Sequence changes in a nanobody directed at a polyketide cyclase/dehydrase

The target is a polyketide cyclase/dehydrase from Pseudomonadota.

Target sequence: MSNATQATASYSHDTIAPAATIWALFKAVSDWKNWNAGVHDCSLEGPFATGSWFTMVLPDQDVIRSQLVEVTEPRLFTDETTLGDVVVRVTHQINPLPDGRNRITYEIGVTGENAQDICTGVSSDFPQVLQGLVAKAEGRV

Starting nanobody, numbered sequentially along the chain: DVQLQASGGGSVQAGGSLRLSCVASQNISRFLFIGWYRQVPGSQRERVALISIAGITYAGSVEGRFTISRDNAKNSIYLQMNNLKPEDSAVYYCRASNSRTYWGQGTQVTVSS

Co-folded model of the target and the binder:
């Protein structure tokens, strides 16, 4: 066994946008396509709450189904995607900074075969996703 | 920034076999979706075979004759094509994707009767 069956990574972006504005963008799952270039379409089944499922269509029509496994409004949510024996979790956090801004953090955790490679591949666009989110939250797009 | 180089095409008589290869410039185990597509001039590109972490799927017209596989150590994706038919003639493209999709430049397969 050359690699561990667990891998994590973390990406952050600071913003002047209020936490409530950022949280509203998280809750509006059907609008994620408007700021997340990795999403062609996305739909939520039920409320934005722990236990609900959402379905994400990628730009080439591949479909991923994920479950909200933790929702702590307005601070964080975690989604979980199971793909065979591999589990991908992404936690999205909003934390206040001393200067009155907010830090948005995406933390990814992967378990299963090839976890490090999958973690790297899935999170490779997270810097661009965060830039899009911040631009939307700040009213620039 | 991810490059895919497809090869292994050529001319073969009906009933023959070919093995396509696609070498990636980056580690292919980082992609959720890896596949082979084909295109005949004037038609849309169609999916032939797909590996995802959840499983392998084939187009109905090739099931039982084609086998997709991967070798992560060689950053390579393969398509074994057996019992080839003239209607399999096309340019074959490999694909790797997560949110962003990368395509190979294609390799021509020509099957004569």
């Amino acid at each position: 066994m050359s690699n561990a069956t667990q891998a994590t990574a973390s990406y952050s972006h600071d913003t002047i946008a209020p936490a409530a504005t950022i949280w509203a963008l998280f809750k509006a799952v059907s609008d994620w396509k408007n700021w997340n270039a990795g999403v062609h379409d996305c739909s939520l089944e039920g409320p934005f709450a722990t236990g609900s499922w959402f379905t994400m269509v990628l730009p080439d029509q591949d479909v991923i189904r994920s479950q909200l496994v933790e929702v702590t409004e307005p601070r964080l949510f975690t989604d979980e995607t199971t793909l065979g024996d591999v589990v991908v979790r992404v936690t999205h956090q909003i934390n206040p900074l001393p200067d009155g801004r907010n830090r948005i953090t995406y933390e990814i955790g992967v378990t299963g075969e090839n976890a490090q490679d999958i973690c790297t591949g899935v999170s490779s666009d997270f810097p661009q996703v965060l830039q899009g989110l911040v631009a939307k939250a700040e009213g620039r797009v | 920034d991810v490059q895919l180089q497809a090869s292994g095409g050529g001319s073969v008589q009906a009933g023959g076999s070919l093995r396509l290869s696609c070498v990636a410039s980056q580690n292919i185990s980082r992609f959720l979706f890896i596949g082979w597509y084909r295109q005949v001039p004037g038609s849309q590109r169609e999916r032939v075979a797909l590996i995802s972490i959840a499983g392998i799927t084939y187009a109905g017209s090739v099931e039982g004759r084609f086998t997709i596989s991967r070798d992560n150590a060689k950053n390579s994706i393969y398509l074994q094509m057996n019992n080839l038919k003239p209607e399999d003639s096309a340019v074959y493209y490999c694909r790797a994707s997560n949110s962003r999709t990368y395509w190979g430049q294609g390799t021509q397969v020509t099957v004569s009767s």

All structures and binding changes described here are computed predictions for each variant, not measurements.

Trial 1 makes R30K in CDR1 of the binder, where the arginine rests against target helix residues D117 and G121. The change is disfavored by the calculation. The variant cannot be placed reliably on the target, so its contacts are unknown. Because lysine keeps the positive charge, charge alone probably does not account for what arginine contributes here.

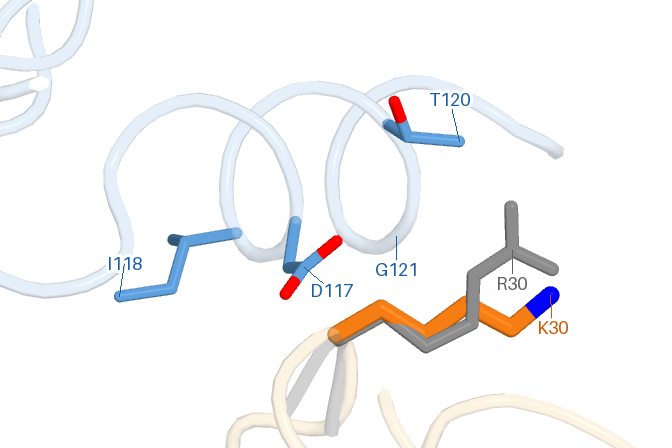
R30K beside target D117, I118, T120 and G121, with the old side chain in gray, the new one in orange and target residues in blue. These views use one predicted model apiece and draw its polar contacts as dashes; the text counts only contacts that most of the models share.

Trial 2 applies L32S to a CDR1 leucine that touches target L83 and V122. The variant is expected to be a weaker binder than the starting design. No dependable binding geometry emerges, and a likely reason is that a small polar serine cannot cover this hydrophobic patch.

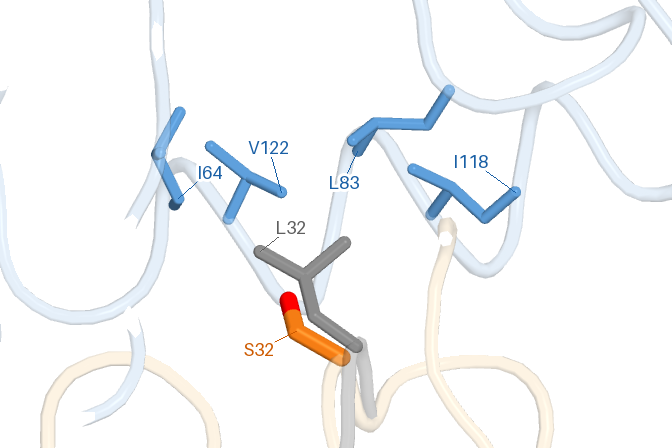
L32S, overlaid on the earlier design's pose, with target I64, L83, I118 and V122.

Trial 3 introduces S97K in CDR3, where the serine only grazes target D62. This change is predicted to be deleterious, and the position of the binder becomes uncertain. Although lysine could in principle pair with an aspartate, its long side chain may not fit the space available.

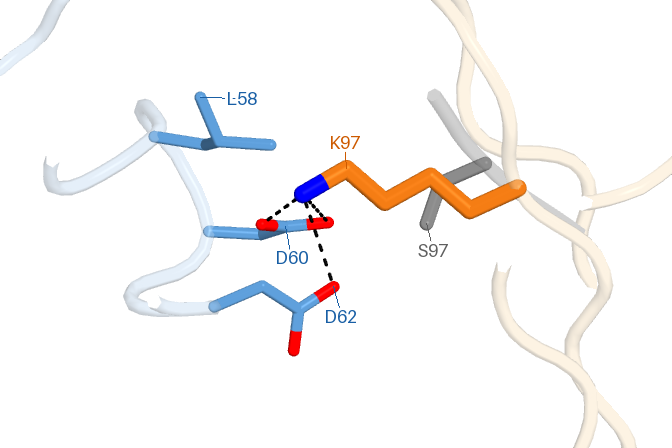
S97K with target L58, D60 and D62.

Trial 4 combines L32R+A54L+N98S+S99R. In the running best, L32 contacts target L83 and V122, and A54 in CDR2 brushes target G84. In CDR3, N98 hydrogen-bonds to the backbone of target G121, while S99 lies against target G38 and hydrogen-bonds to target D125. The modelled interaction gets weaker, with no well-defined arrangement of the complex. Placing arginine against a hydrophobic patch is a plausible cost, but the effects of the four changes cannot be separated.

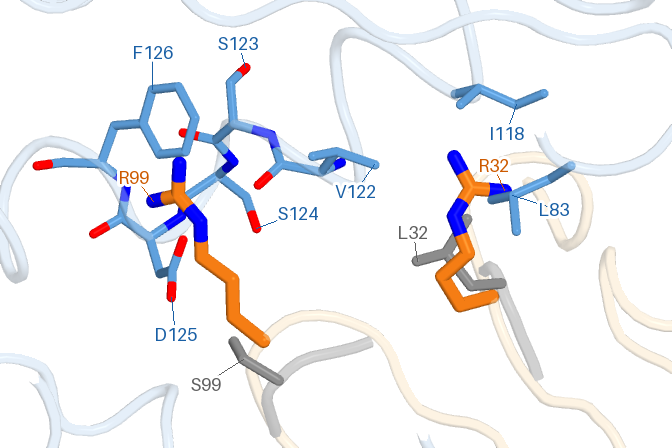
S99R and L32R, overlaid on the earlier design's pose, with target L83, I118, V122, S123, S124, D125 and F126.

Trial 5 makes T101I in CDR3, replacing a threonine that touches and hydrogen-bonds to target loop residue D60. The change is predicted to be neutral, and the starting design remains the running best. Isoleucine has no hydroxyl to offer and leans on target P59 instead. This nonpolar contact may roughly offset the lost hydrogen bond.

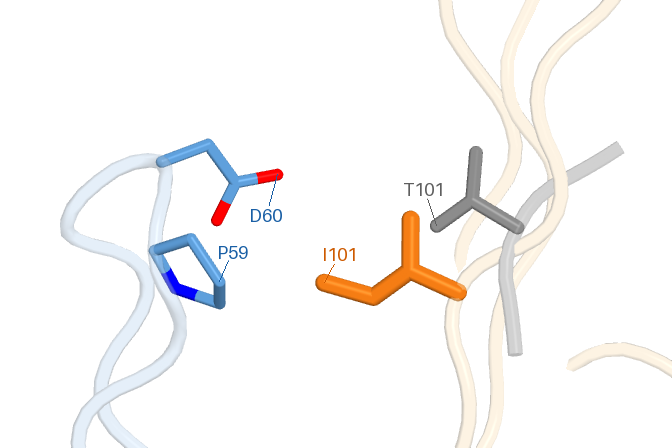
T101I with target P59 and D60.

Trial 6 tests F33N in CDR1, where the aromatic ring lies against target strand residues L58, D62 and I64. The change is predicted to destabilize the complex. No trustworthy placement is found, possibly because the smaller, polar asparagine cannot replace the broad nonpolar face that the ring presents to the target.

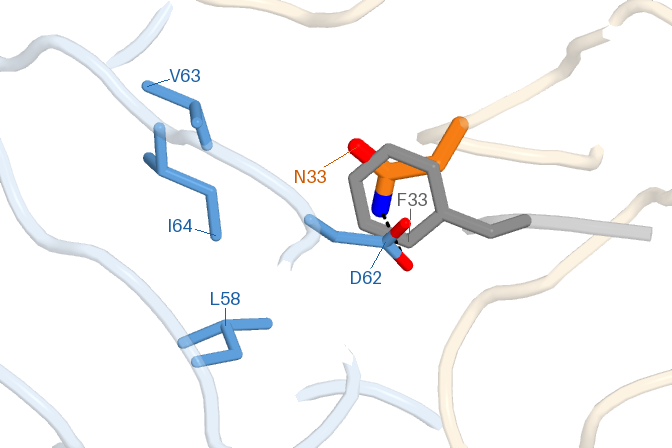
F33N with target L58, D62, V63 and I64.

Trial 7, L32G, returns to the binder leucine that meets target L83 and V122. The variant is disfavored by the calculation, and its contacts cannot be assigned. Glycine removes the side chain and makes the loop more flexible. Together with the serine result, this suggests that position 32 needs hydrophobic bulk.

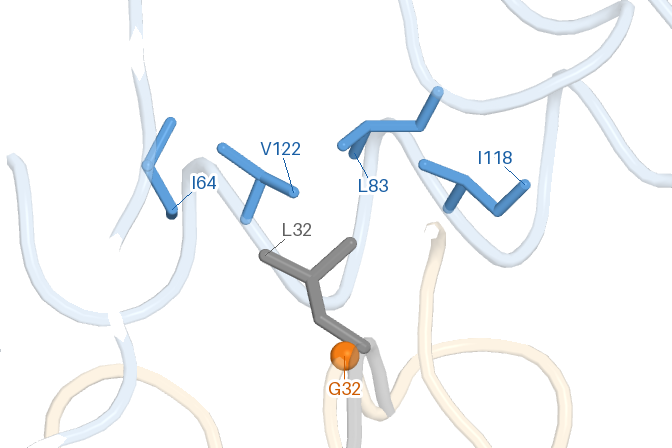
L32G, overlaid on the earlier design's pose, with target I64, L83, I118 and V122.

Trial 8 makes I53L in CDR2, where isoleucine contacts target L83, V86 and I118. The change is predicted to be beneficial, and the variant becomes the running best. Leucine stays against target L83 and V86 but no longer reaches I118, and binder T101 loses its close packing with target D60. Moving the side-chain branch away from the backbone may ease the fit, although no new contact explains the gain.

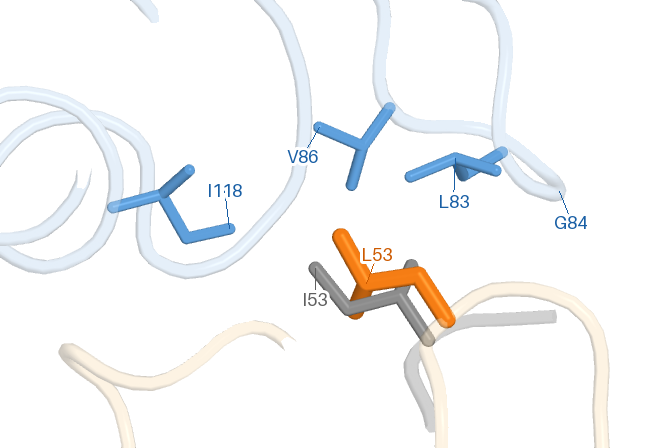
I53L with target L83, G84, V86 and I118.

Trial 9 applies L53E to the newly placed leucine, which touches target L83 and V86. The modelled interaction gets stronger, and E53 is carried forward. Glutamate keeps the same neighbors, presumably through the nonpolar part of its side chain. Elsewhere, binder F33 reaches target L83, and hydrogen bonds form from binder Y37 to target D62 and from binder S99 to the backbone of target G38. Binder N27 loses its hydrogen bond to target D117, and binder F33 and R95 no longer lie against target D62 and D60, respectively. A charge is not an obvious match for this hydrophobic site, so the gain may come from the wider rearrangement.

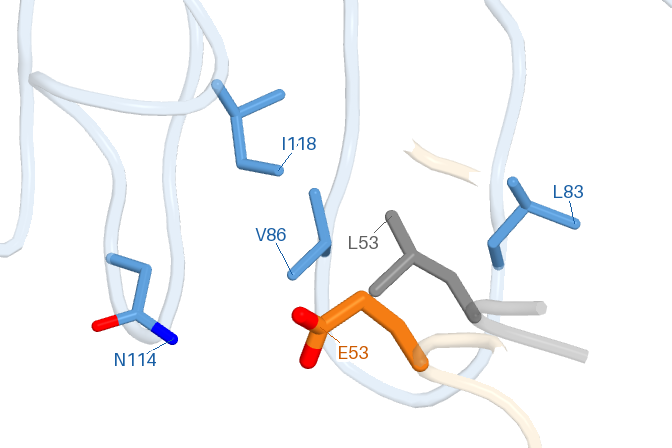
L53E with target L83, V86, N114 and I118.

Trial 10 combines R30I+E53L+T57E+T101S. In the running best, R30 lies along target D117, T120 and G121, and E53 meets target L83 and V86. T57 in CDR2 has no persistent partner, and T101 now touches target P59. The combination is favored by the calculation and becomes the running best, with all four changes retained. I30 rests on target D117, L53 keeps target L83 and V86, E57 makes no lasting contact, and S101 touches and hydrogen-bonds to target D60. Binder N27 regains its hydrogen bond to target D117, and binder S97 forms one with target D62. Binder F33 trades target L83 for D62, while binder Y37 lets go of target D60 and D62. The new hydrogen bonds to aspartates may help, but this trial cannot credit any single change.

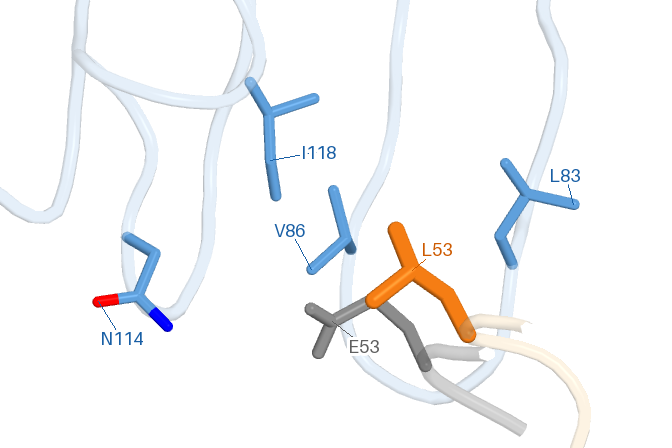
E53L with target L83, V86, N114 and I118.

Trial 11 makes L53I, restoring the original residue where leucine contacts target L83 and V86. The variant is expected to be a weaker binder, so leucine stays. Isoleucine touches the same residues, leaving the difference unexplained by contacts. The result agrees with trial 8 and suggests that branching next to the backbone suits this position less well.

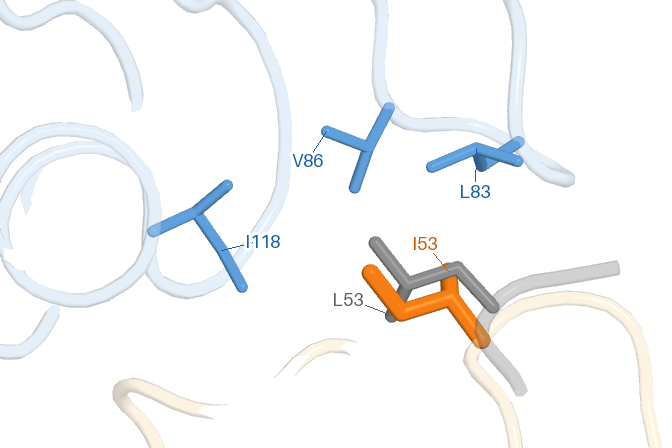
L53I with target L83, V86 and I118.

Trial 12 tests N98S alone, at an asparagine that sits against target G121 and hydrogen-bonds to its backbone. The change is predicted to be deleterious. Serine preserves these interactions, but its binder neighbor S99 gives up its packing against target G38 and its hydrogen bond to target D125. S99 instead merely touches D125 and bonds to target S124 and the G121 backbone, while binder F33 loses target L58. Asparagine may therefore matter for how it holds the rest of CDR3.

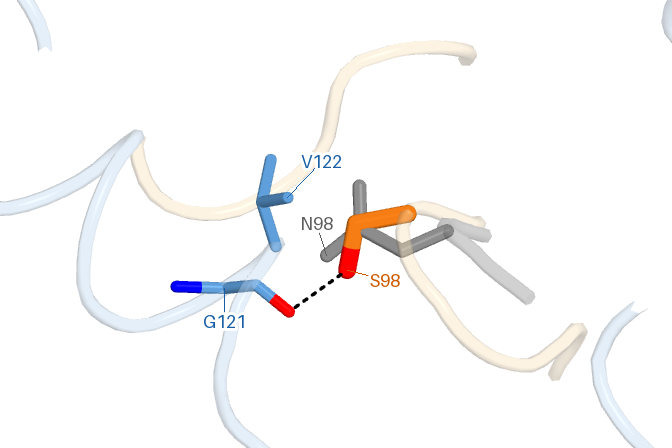
N98S with target G121 and V122.

Trial 13 introduces F33S at the ring that spans target L58, D62 and I64. The modelled interaction gets much weaker, and the binder has no reliable orientation on the target. As with asparagine, a small polar side chain probably leaves this largely nonpolar surface uncovered.

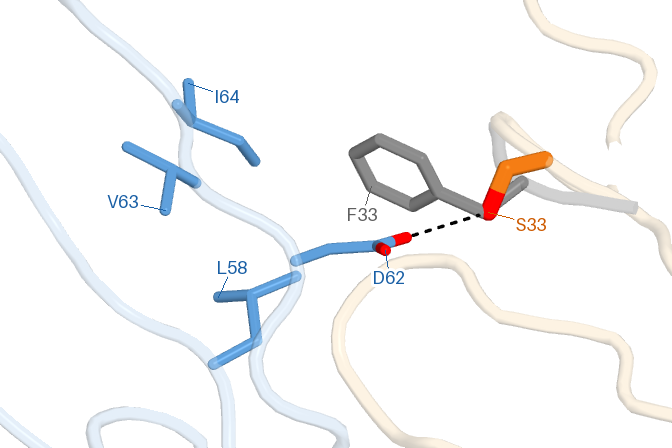
F33S with target L58, D62, V63 and I64.

Trial 14 makes L53Q at the leucine next to target L83 and V86. The change is strongly disfavored by the calculation. Glutamine retains those neighbors and adds target I118, while target G121 gains contact with binder I30 and loses its packing with binder N98. These shifts do not explain so large an effect. Polarity alone is not a sufficient reason either, since the similarly shaped glutamate is favored in trial 9, albeit in a different sequence background.

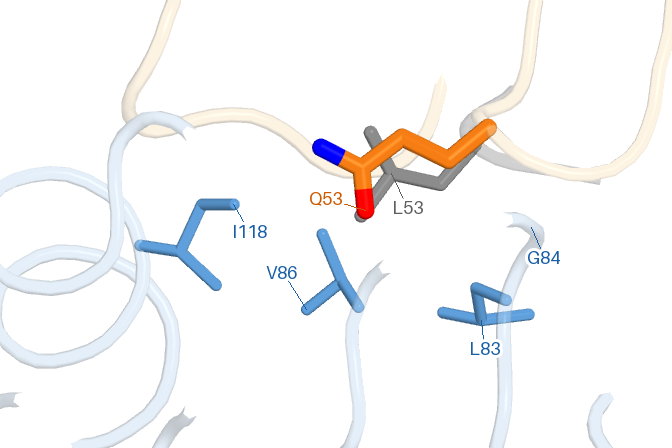
L53Q with target L83, G84, V86 and I118.

Trial 15 applies G55E to a CDR2 glycine that has no consistent contact with the target. The change is predicted to stabilize the complex and joins the running best. Glutamate also finds no regular partner, and packing is lost between binder F33 and target L58 and between binder N98 and target G121. The contacts do not account for the gain, though an effect on the shape or flexibility of CDR2 is possible.

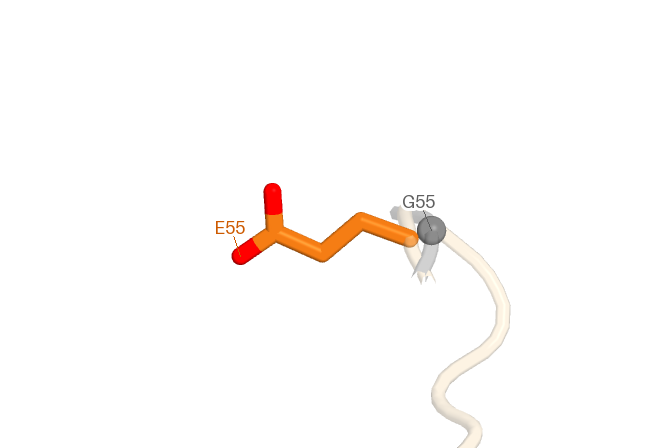
G55E, with no target residue near enough to be drawn.

Trial 16 tests I30D, where isoleucine lies against target D117. The variant is expected to be a much weaker binder, and its contacts cannot be determined with confidence. Repulsion between the new aspartate and target D117 is a likely contributor. Since lysine is also disfavored here, the position seems to depend on side-chain shape as well as charge.

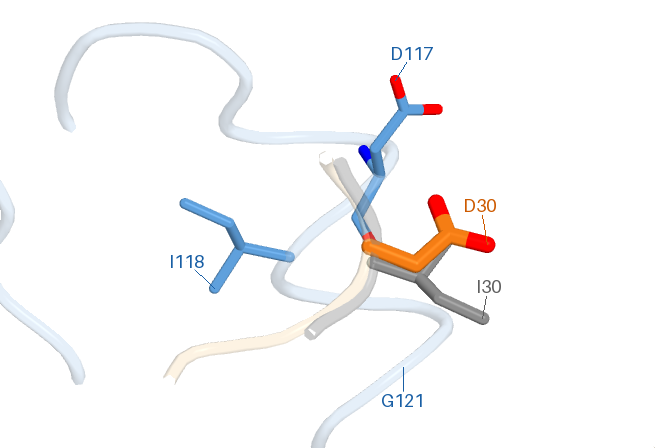
I30D with target D117, I118 and G121.

Trial 17 makes S101T at the serine that touches and hydrogen-bonds to target D60. The change is predicted to destabilize the complex and is not kept. Threonine engages D60 in the same way, and binder F33 and N98 even recover their packing against target L58 and G121, respectively. The trial isolates a preference for serine in this background, but the contacts do not reveal its cause.

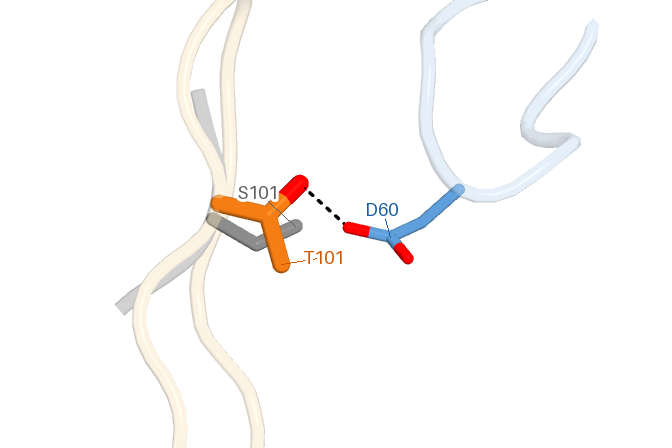
S101T with target D60.

The best design overall is that of trial 15, which carries R30I+I53L+G55E+T57E+T101S relative to the start. It is expected to be a much stronger binder than the starting nanobody, and its interface is predicted with confidence.

Final sequence: DVQLQASGGGSVQAGGSLRLSCVASQNISIFLFIGWYRQVPGSQRERVALISLAEIEYAGSVEGRFTISRDNAKNSIYLQMNNLKPEDSAVYYCRASNSRSYWGQGTQVTVSS

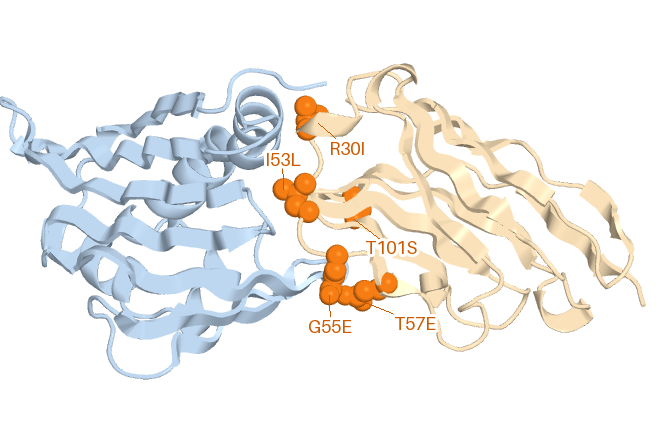
The whole final complex, with the target in pale blue, the binder in pale orange and the side chains that differ from the start as orange spheres.

For this target, the predictions favor a binder that combines hydrophobic packing with polar contacts to aspartates. The nonpolar part comes from binder L32 against target L83 and V122, binder F33 against target I64 and D62, and binder L53 against target L83, V86 and I118, with binder A54 also touching target L83. Positions 32 and 33 appear to need large hydrophobic side chains. At position 53, leucine is preferred to isoleucine and strongly preferred to glutamine, while glutamate is favored over leucine in the one background where it is tested alone.

In the favored design, binder R95 forms a salt bridge with target D62, and binder serines 97, 99 and 101 hydrogen-bond to target D62, D125 and D60, respectively. Binder N27 hydrogen-bonds to target D117, with binder S29 and I30 alongside, and binder N98 bonds to the backbone of target G121. The calculations prefer asparagine to serine at 98, serine to threonine at 101, and glutamate to glycine at 55, despite the lack of a steady contact there. They argue against small or polar replacements at 32 and 33, aspartate at 30, and lysine at 30 or 97, even though target aspartates lie close by.